Scientist: The site on the target, GpW, has a distinctive glycine just where a helix gives way to a loop, with no side chain to shield its backbone. Our binder is an antibody Fv.

The target sequence: MAYTLEQYEALKAAIAEGALSVRFADRQVTYRSIDEMIRILRLMESDLGLNANSNGGRRFASFSKGF

The starting binder: VH: QVQLQESGPGLVKPSETLSLTCTVSGGSIDNYFWSWVRQPPGKGLEWIGYIINKEFRKYNPSLKSRLTISVDMSKSQFSLTLSSATAADTAVYYCARGPFGELGGAIDYWGQGTLVTVSS VL: DIVMTQSPLSLPVTPGEPASISCRSSQSLLNSNGKTNLAWYLQKPGQSPQLLIYLVSNRASGVPDRFSGSGSGTDFTLKISRVEAEDVGVYYCMQSTAYSSTFGQGTRLEIK

Backbone model:
């Protein structure tokens, strides 16, 4: 899933402005809650690489095995 | 019926950390901007910053490097710390709230305010 | 950083007469969802601020209808149709954009 920096900045601005709806280019998205908006914002940050090194507490390195 | 109450030391020494807590009663913590605003004696209001849902913060750019706002959901409290205090930080500090999604970022409830003096 | 400029800074008014306070922003306050996050507050002597107007023109709960707000873009006005003694205090406009919030300098309304 690819997000653009413009989408990220638009969502961040909507949260800061206290809005549940965001206009992305030529479409409008209405979110169910601020919790949903924040979750999507964090996904955008991960996809865009904006805080990958600063969020170092979330990795999970080992997989049990199957092969 | 919502009440906001500031608490913390009224006197802070220069270079030390200014710390305040706001206790929220009579309402939910979720879905509000939890804000700090200050007013130096005889001067106007200055926005400090806010926190939403314990995760999203915005800070006044002039204070950002020294400023932390946090929330303790279990105690219905949010807090302000401002490191490396100077005399310019002497002010009445207000905690405040505004509902998300309704008032365009406006503040609908203010605490009584507490004076913090930064002095030797 | 959006600078909010109020005028006048001091406003003596005869009771019963109208009053008008101007607030100008250094850039447009129209946000991406078509709303303008501009509010007005009154700080009565010795009190915390209280909300009067939000989103340019909406009166907050309990605010008398003699208070009205208007404006768009960068120019905003608070009007009091008939000033009463209880209206004395300092009036602040505030913007709340995505970047930060800022207050105007305040307008002190006094009865002369």
């Amino acid at each position: 899933m690819a997000y653009t920096l413009e989408q990220y900045e638009a969502l961040k601005a909507a949260i800061a402005e206290g809005a549940l709806s965001v206009r992305f280019a030529d479409r409008q998205v209405t979110y169910r809650s601020i919790d949903e908006m924040i979750r999507i914002l964090r996904l955008m940050e991960s996809d865009l690489g904006l805080n990958a090194n600063s969020n170092g507490g979330r990795r999970f390195a080992s997989f049990s095995k199957g092969f | 019926q919502v009440q906001l109450q500031e608490s913390g030391p009224g006197l802070v020494k220069p270079s030390e950390t200014l710390s305040l807590t706001c206790t929220v009663s009579g309402g939910s913590i979720d879905n509000y901007f939890w804000s700090w605003v200050r007013q130096p004696p005889g001067k106007g209001l200055e926005w400090i910053g806010y926190i939403i849902n314990k995760e999203f913060r915005k800070y006044n750019p002039s204070l950002k490097s020294r400023l932390t706002i946090s929330v303790d959901m279990s105690k219905s409290q949010f807090s302000l710390t401002l490191s490396s205090a100077t005399a310019a930080d002497t002010a009445v500090y207000y905690c405040a709230r505004g509902p998300f999604g309704e008032l365009g970022g406006a503040i609908d409830y203010w605490g009584q305010g507490t004076l913090v003096t930064v002095s030797s | 950083d959006i600078v909010m400029t109020q005028s006048p800074l001091s406003l003596p008014v005869t009771p019963g007469e109208p009053a008008s306070i101007s607030c100008r922003s250094s850039q447009s306050l129209l946000n991406s969802n078509g709303k303008t996050n501009l509010a007005w507050y009154l700080q009565k002597p010795g009190q915390s601020p209280q909300l009067l107007i939000y989103l340019v023109s909406n009166r907050a709960s309990g605010v008398p209808d003699r208070f009205s707000g208007s404006g768009s873009g960068t120019d905003f006005t608070l009007k009091i149709s008939r000033v009463e003694a209880e209206d004395v205090g300092v009036y602040y406009c505030m913007q709340s954009t995505a970047y930060s919030s800022t207050f105007g300098q305040g307008t002190r309304l006094e009865i002369k």

Colleague: That is Gly18. Numbering is sequential along each chain, with H: for heavy, L: for light and no prefix for the target. All structures and outcomes here come from computation, not experiment. At the start, H:Gly101 hydrogen-bonds to Gly18, backbone to backbone, while H:Phe56 lies against Lys12, Ile15, Ala16 and Leu41.

Scientist: H:Ile52 rests on Ile34. Would H:Ile52Gln hurt the binder's grip?

Colleague: Yes, it is predicted to weaken binding. The mutant has no reliable placement, but a longer, polar side chain may sit poorly beside Ile34. The starting design remains the parent sequence, our best so far.

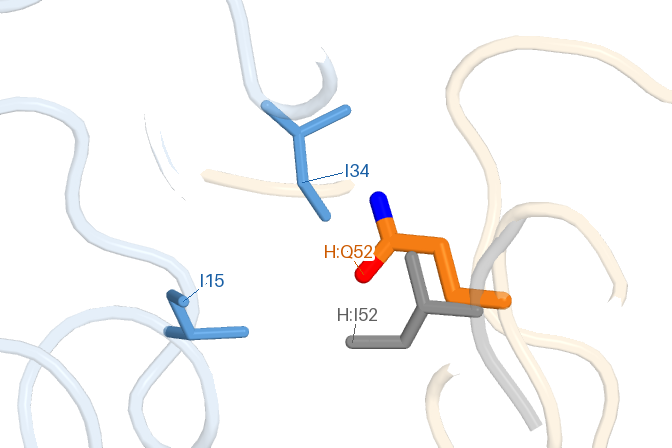
H:Ile52Gln overlaid on the parent pose near Ile15 and Ile34, with the old side chain gray, the new one orange and target residues blue. Here and below, any dashes link polar atoms that lie close in one sampled model; the text goes by what most predictions agree on, which may be fewer bonds.

Scientist: Categorise H:Asn53Val + H:Glu55Asp + L:Asn33Leu + L:Ala98His. H:Asn53 hydrogen-bonds to Asp35, H:Glu55 touches Ile38 and bonds to Arg42 through its backbone, L:Asn33 grazes Ala19 and Ser21, and L:Ala98 meets Ala13 and Glu17.

Colleague: Affinity-reducing, by prediction, and the binding mode becomes uncertain. Valine cannot make the side-chain bond to Asp35, though any of these substitutions could be responsible.

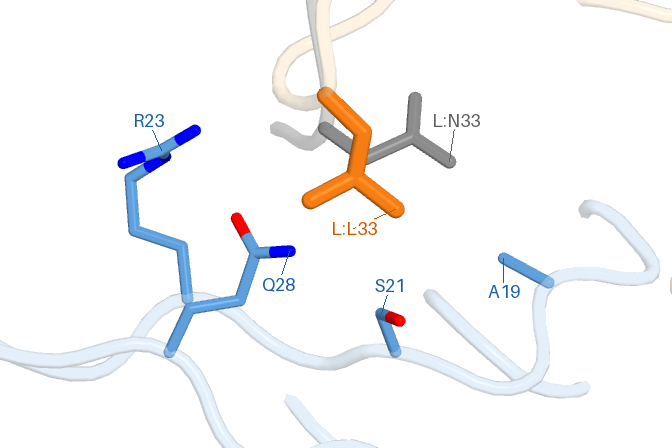
L:Asn33Leu with Ala19, Ser21, Arg23 and Gln28.

Scientist: L:Ser32 only brushes Glu17 and Arg23. Is binding lower or higher after L:Ser32Asn?

Colleague: Neither; predicted binding is essentially the same. Asparagine skims Val22 and Arg23, apparently trading one marginal contact for another. The parent sequence stays.

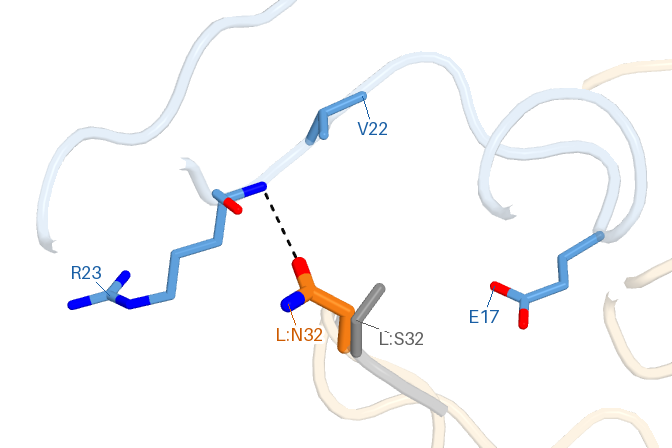
L:Ser32Asn beside Glu17, Val22 and Arg23.

Scientist: H:Phe100 nestles among Ile15, Gly18, Ala19, Leu20, Ile34 and Met37, and H:Glu55 meets Ile38 and Arg42. Does H:Glu55Met + H:Phe100Thr improve binding?

Colleague: No, predicted binding is worse, with no dependable structure. Threonine is probably too small to cover that largely hydrophobic patch, but its effect cannot be separated from the methionine's.

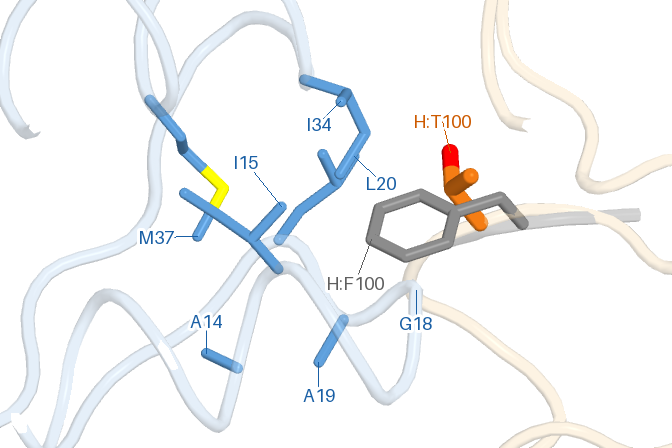
H:Phe100Thr amid Ile15, Gly18, Leu20, Ile34 and Met37.

Scientist: H:Gly104 is just within reach of Glu17. True or false: H:Gly104Arg would favor binding relative to the parent sequence.

Colleague: False; computed binding is about the same. Arginine lies against Gly18 and Ala19, and H:Ile52 moves from Ile34 to Ile38. However, H:Tyr50 loses its hydrogen bond to the Ala16 backbone and H:Phe100 leaves Ala19. Gains and losses seem to cancel, so it is not kept.

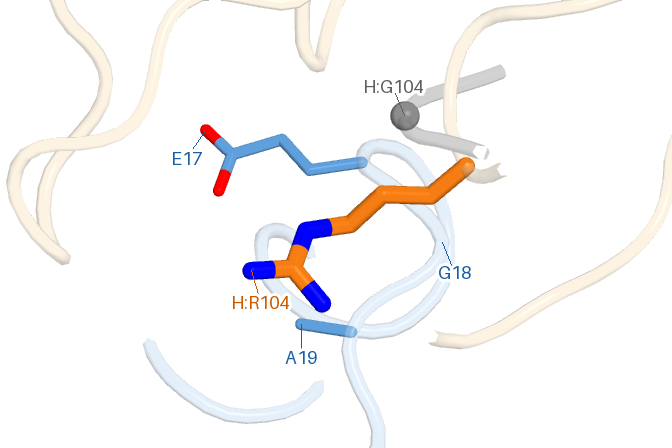
H:Gly104Arg near Glu17, Gly18 and Ala19, with the parent binder overlaid on the new pose.

Scientist: Back to H:Phe100 in its hydrophobic patch. Would H:Phe100Tyr hurt the grip?

Colleague: No, binding is expected to hold steady. The ring keeps its neighbours except Met37, and tyrosine hydrogen-bonds to the Ala19 backbone. H:Phe56 gains Ile38, but both it and H:Tyr50 lose their hold on Ala16. Either ring appears to suit the patch, and phenylalanine stays.

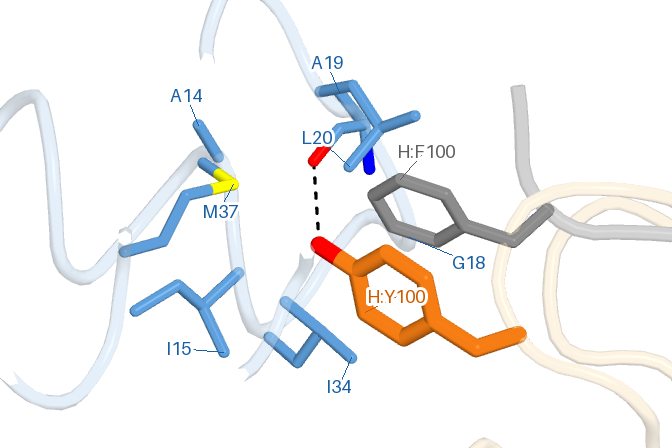
H:Phe100Tyr among Ile15, Ala19, Leu20, Ile34 and Met37.

Scientist: L:Thr97 makes glancing contact with Ala16 and Glu17. How would you categorise L:Thr97Tyr?

Colleague: As affinity-reducing in the prediction. No trustworthy pose emerges, so contacts cannot explain it. There may be too little room for a ring.

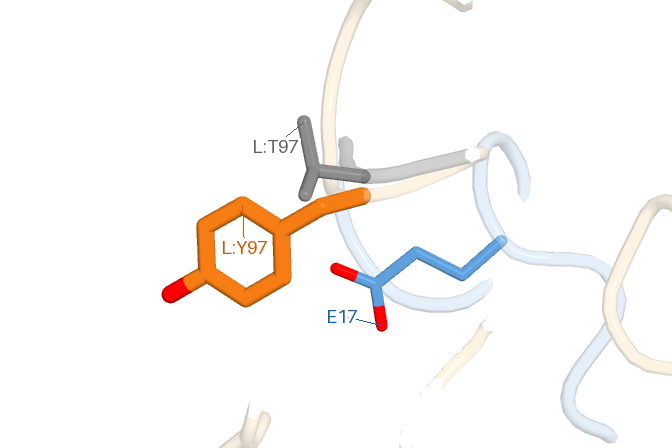
L:Thr97Tyr next to Glu17.

Scientist: Is binding lower or higher after H:Ile52Ser + H:Gly104Arg + L:Ser96Gln + L:Ala98Lys? H:Ile52 sits on Ile34, H:Gly104 and L:Ser96 graze Glu17, and L:Ala98 touches Ala13 and Glu17.

Colleague: Higher, as predicted, and this mutant becomes the parent sequence. The binder shifts. L:Gln96 hydrogen-bonds to the Ala16 backbone as H:Tyr50 lets go, and H:Arg104 covers Gly18 and Ala19 as H:Phe100 leaves Ala19. L:Lys98 rests on Ala13, while H:Ser52 only skims Ile34 and Ile38. Elsewhere, H:Asn31 bonds to the Asp35 backbone and H:Asn53 reaches Ile38.

Arginine alone was neutral, so the gain presumably needs at least some of the other substitutions. Glutamine's reach may restore the Ala16 bond that was missing in that mutant.

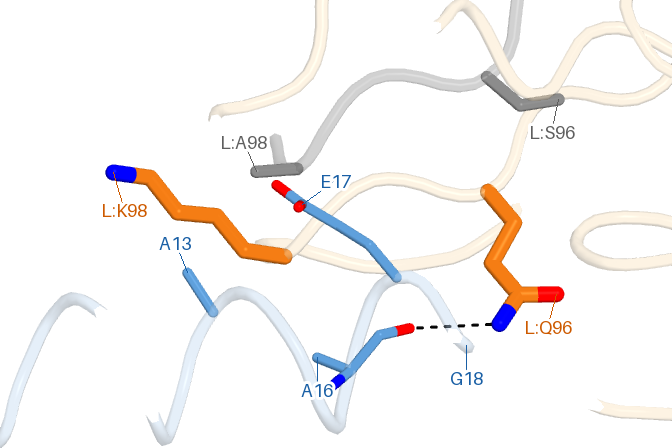
L:Ala98Lys + L:Ser96Gln beside Ala13, Ala16, Glu17 and Gly18.

Scientist: H:Asn31 now bonds to the backbone of Asp35, and L:Asn37 to that of Glu17. Does H:Asn31Asp + L:Asn37Lys improve binding?

Colleague: No, predicted binding is far worse, and the pose is unresolved. Aspartate would bring negative charge toward Asp35, and lysine may be too long to keep the Glu17 bond. Either or both could matter.

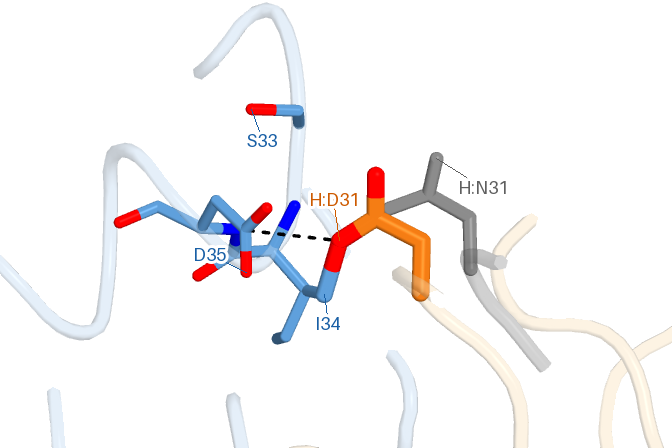
H:Asn31Asp near Ser33, Ile34 and Asp35.

Scientist: H:Asn53 bonds to Asp35 and touches Ile38, while L:Lys98 lies on Ala13. True or false: H:Asn53Phe + L:Lys98Glu would favor binding.

Colleague: False; it is predicted to disfavor binding strongly, leaving no credible pose. Phenylalanine cannot supply the Asp35 hydrogen bond, and glutamate could be repelled by nearby Glu17. Neither explanation is isolated.

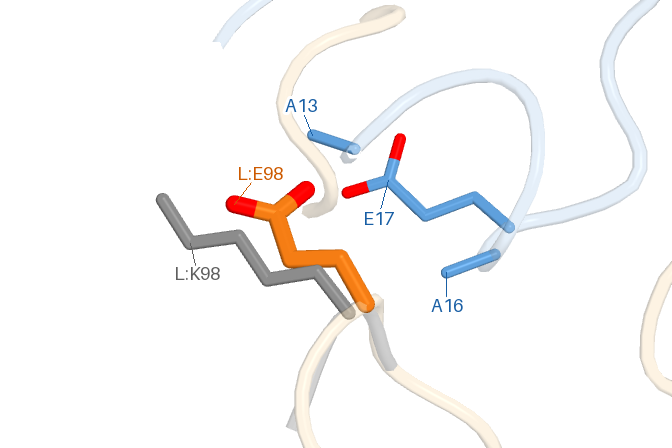
L:Lys98Glu overlaid on the parent pose near Ala13, Ala16 and Glu17.

Scientist: In the parent sequence, H:Glu55 touches Ile38 and forms a salt bridge with Arg42. L:Ser32 bonds to Glu17 through backbone and side chain, while H:Arg57 and H:Tyr59 have no lasting target contact. Would H:Glu55Thr + H:Arg57Tyr + H:Tyr59Gln + L:Ser32Thr hurt the grip?

Colleague: Yes, predicted binding weakens greatly. H:Thr55 hardly reaches Ile38 and Arg42, H:Tyr57 meets the target's Asn55, H:Gln59 stays clear, and L:Thr32 keeps its Glu17 bonds. Lost contact at H:55 is a plausible cause, though the neighbouring substitutions could also disturb the loop.

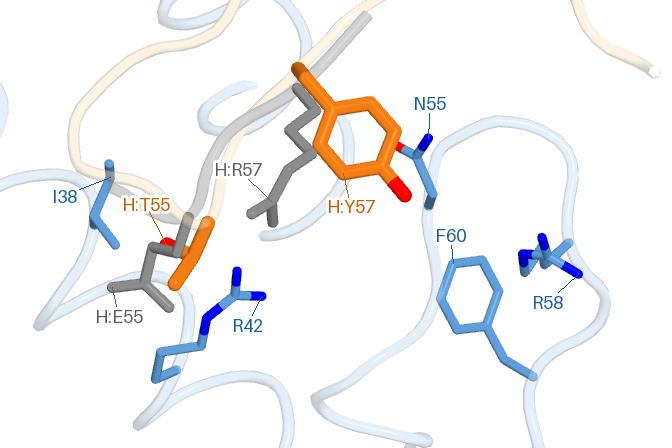
H:Glu55Thr + H:Arg57Tyr with the target's Ile38, Arg42, Asn55, Arg58 and Phe60.

Scientist: L:Asn31 lies against Glu17, beside the bonds from L:Ser32. Categorise L:Asn31Gln + L:Ser32Tyr.

Colleague: The prediction is affinity-reducing. L:Gln31 still touches Glu17, but L:Tyr32 turns to Ala10, Val22 and Arg23, bonding to the Arg23 backbone. Those contacts may not repay the lost Glu17 bonds, although the glutamine could contribute.

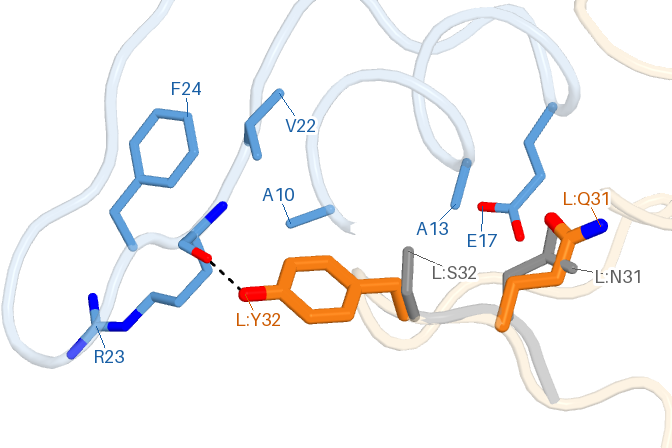
L:Asn31Gln + L:Ser32Tyr with Ala10, Glu17, Val22 and Arg23.

Scientist: L:Asn37 holds the Glu17 backbone. Is binding lower or higher after L:Asn37Arg?

Colleague: Much lower in the prediction, with no settled pose. A positive charge near glutamate sounds attractive, but the existing bond is to the backbone. A short amide probably fits where a long basic side chain cannot, consistent with the earlier lysine mutant.

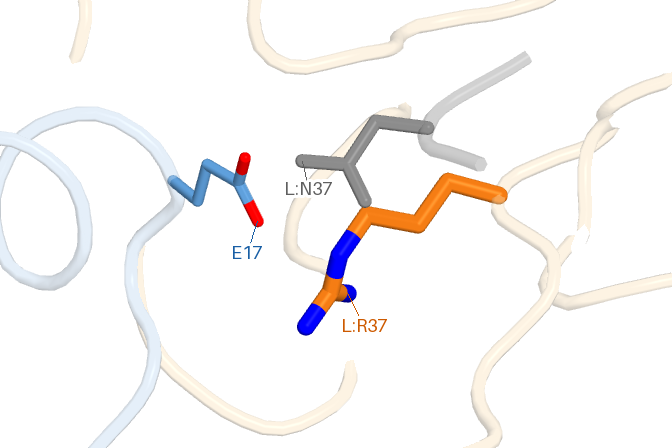
L:Asn37Arg beside Glu17.

Scientist: H:Asp30 has no persistent contact with the target. Does H:Asp30Ser improve binding?

Colleague: No, it is computed to be roughly neutral. Serine makes no lasting contact either, and removing the charge seems to achieve little. Aspartate stays.

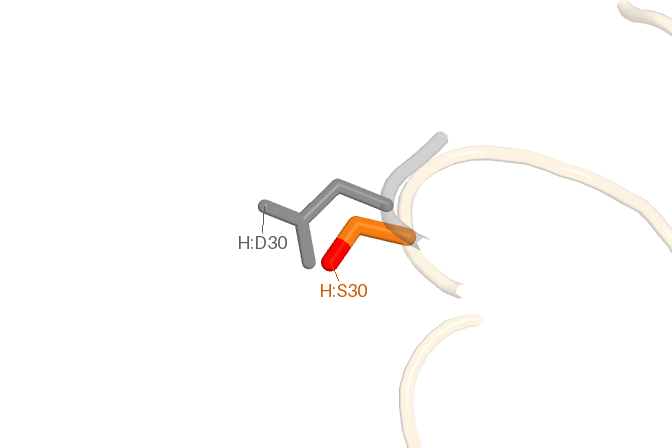
H:Asp30Ser, with no target residue close enough to be drawn.

Scientist: H:Pro99 also lacks a steady target contact. True or false: H:Asp30His + H:Pro99Gly would favor binding.

Colleague: True, according to the prediction, and both enter the parent sequence. H:His30 hydrogen-bonds to Asp35, and H:Asn31 engages Asp35 more closely. H:Phe33 moves from Ala16 to Ile15, while H:Phe100 leaves Ile15 and H:Asn53 leaves Ile38. Histidine may offer reach that serine lacked. H:Gly99 stays off the target but could let its loop adjust, so neither gets sole credit.

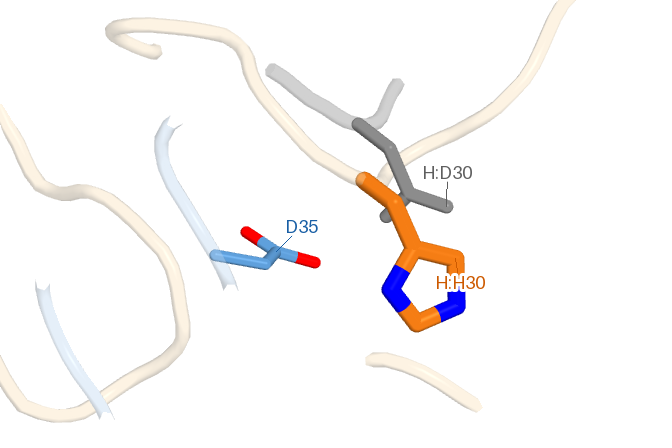
H:Asp30His near Asp35.

Scientist: Would H:His30Asn + H:Asn31Lys + H:Glu55Tyr + L:Asn31His hurt the grip? H:His30 bonds to Asp35, and H:Asn31 to Ser33, Ile34 and Asp35. H:Glu55 has its salt bridge and backbone bond to Arg42, and L:Asn31 touches Glu17.

Colleague: Yes, predicted binding falls sharply, and the binder cannot be placed with confidence. Disrupting the hydrogen bonds around Asp35 is one possible reason, but this mutant cannot assign blame.

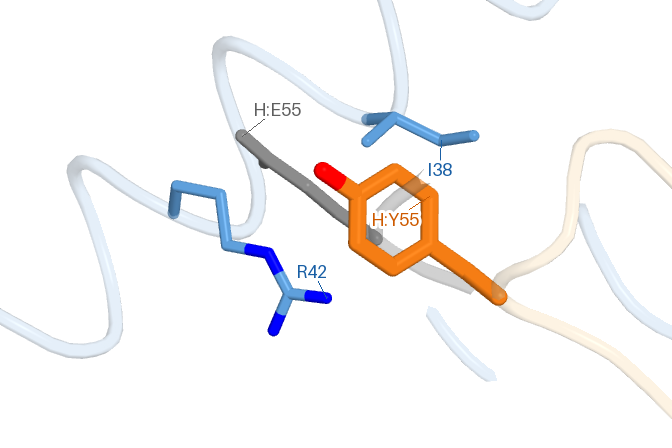
H:Glu55Tyr, one of this mutant's substitutions, with Ile38 and Arg42.

Scientist: Categorise H:Glu55Tyr by itself, replacing that same partner of Arg42.

Colleague: Affinity-enhancing, by prediction, and it joins the parent sequence. Tyrosine gives up the salt bridge and backbone bond but lies against both Ile38 and Arg42. A broad ring over isoleucine and arginine's long side chain may be worth more than an exposed ion pair. The previous mutant's loss therefore probably came from its other substitutions, or from the combination.

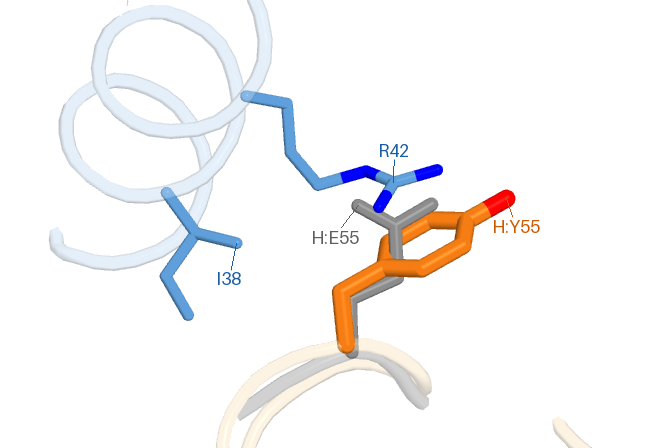
H:Glu55Tyr alone, beside Ile38 and Arg42.

Scientist: H:Phe33 covers Ile15, Gly18 and Ile34, while H:Tyr50 now just grazes Ala16. Is binding lower or higher after H:Phe33His + H:Tyr50Leu?

Colleague: Predicted binding is lower. H:His33 touches Ile15 and bonds to its backbone but no longer covers Gly18 or Ile34. H:Leu50 has no lasting contact, and H:Phe56 loses Lys12. Reduced nonpolar coverage may outweigh the new bond, with either substitution contributing.

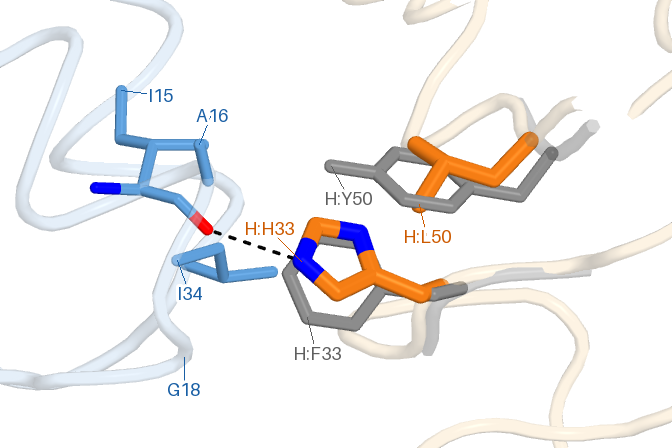
H:Phe33His + H:Tyr50Leu with Ile15, Ala16, Gly18 and Ile34.

Scientist: Which design comes out best overall?

Colleague: The one carrying H:Asp30His + H:Ile52Ser + H:Glu55Tyr + H:Pro99Gly + H:Gly104Arg + L:Ser96Gln + L:Ala98Lys. It is predicted to bind far better than the start, with a confidently modelled interface.

Its sequence: VH: QVQLQESGPGLVKPSETLSLTCTVSGGSIHNYFWSWVRQPPGKGLEWIGYISNKYFRKYNPSLKSRLTISVDMSKSQFSLTLSSATAADTAVYYCARGGFGELRGAIDYWGQGTLVTVSS VL: DIVMTQSPLSLPVTPGEPASISCRSSQSLLNSNGKTNLAWYLQKPGQSPQLLIYLVSNRASGVPDRFSGSGSGTDFTLKISRVEAEDVGVYYCMQQTKYSSTFGQGTRLEIK

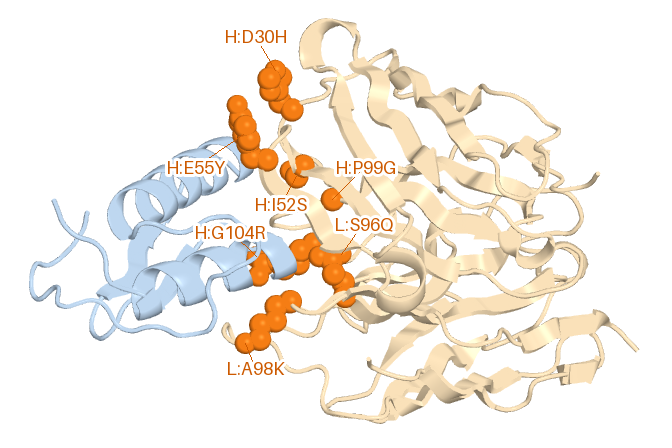
The final complex, with the target pale blue, the binder pale orange and side chains that differ from the start as orange spheres.

Scientist: So what does this target want from a binder?

Colleague: The predictions favor aromatic rings on its nonpolar surface: H:Phe33 over Ile15, Gly18 and Ile34, H:Phe56 among Ile15, Ala16, Ile38 and Leu41, H:Phe100 by Leu20 and Ile34, and H:Tyr55 across Ile38 and Arg42.

Around these, they favor neutral hydrogen-bonding partners of suitable length. H:His30, H:Asn31 and H:Asn53 surround Asp35, and L:Ser32 holds the Glu17 side chain. L:Gln96, L:Asn37 and H:Gly101 meet the backbone of Ala16, Glu17 and Gly18, respectively. H:Arg104 and L:Lys98 fit alongside, though neither shows a benefit alone.

The predictions argue against arginine at L:37, tyrosine at L:97 and glutamine at H:52. Less certainly, since these substitutions came in groups, they discourage shrinking the central rings, removing Asp35's partners, and placing acidic side chains at H:31 or L:98.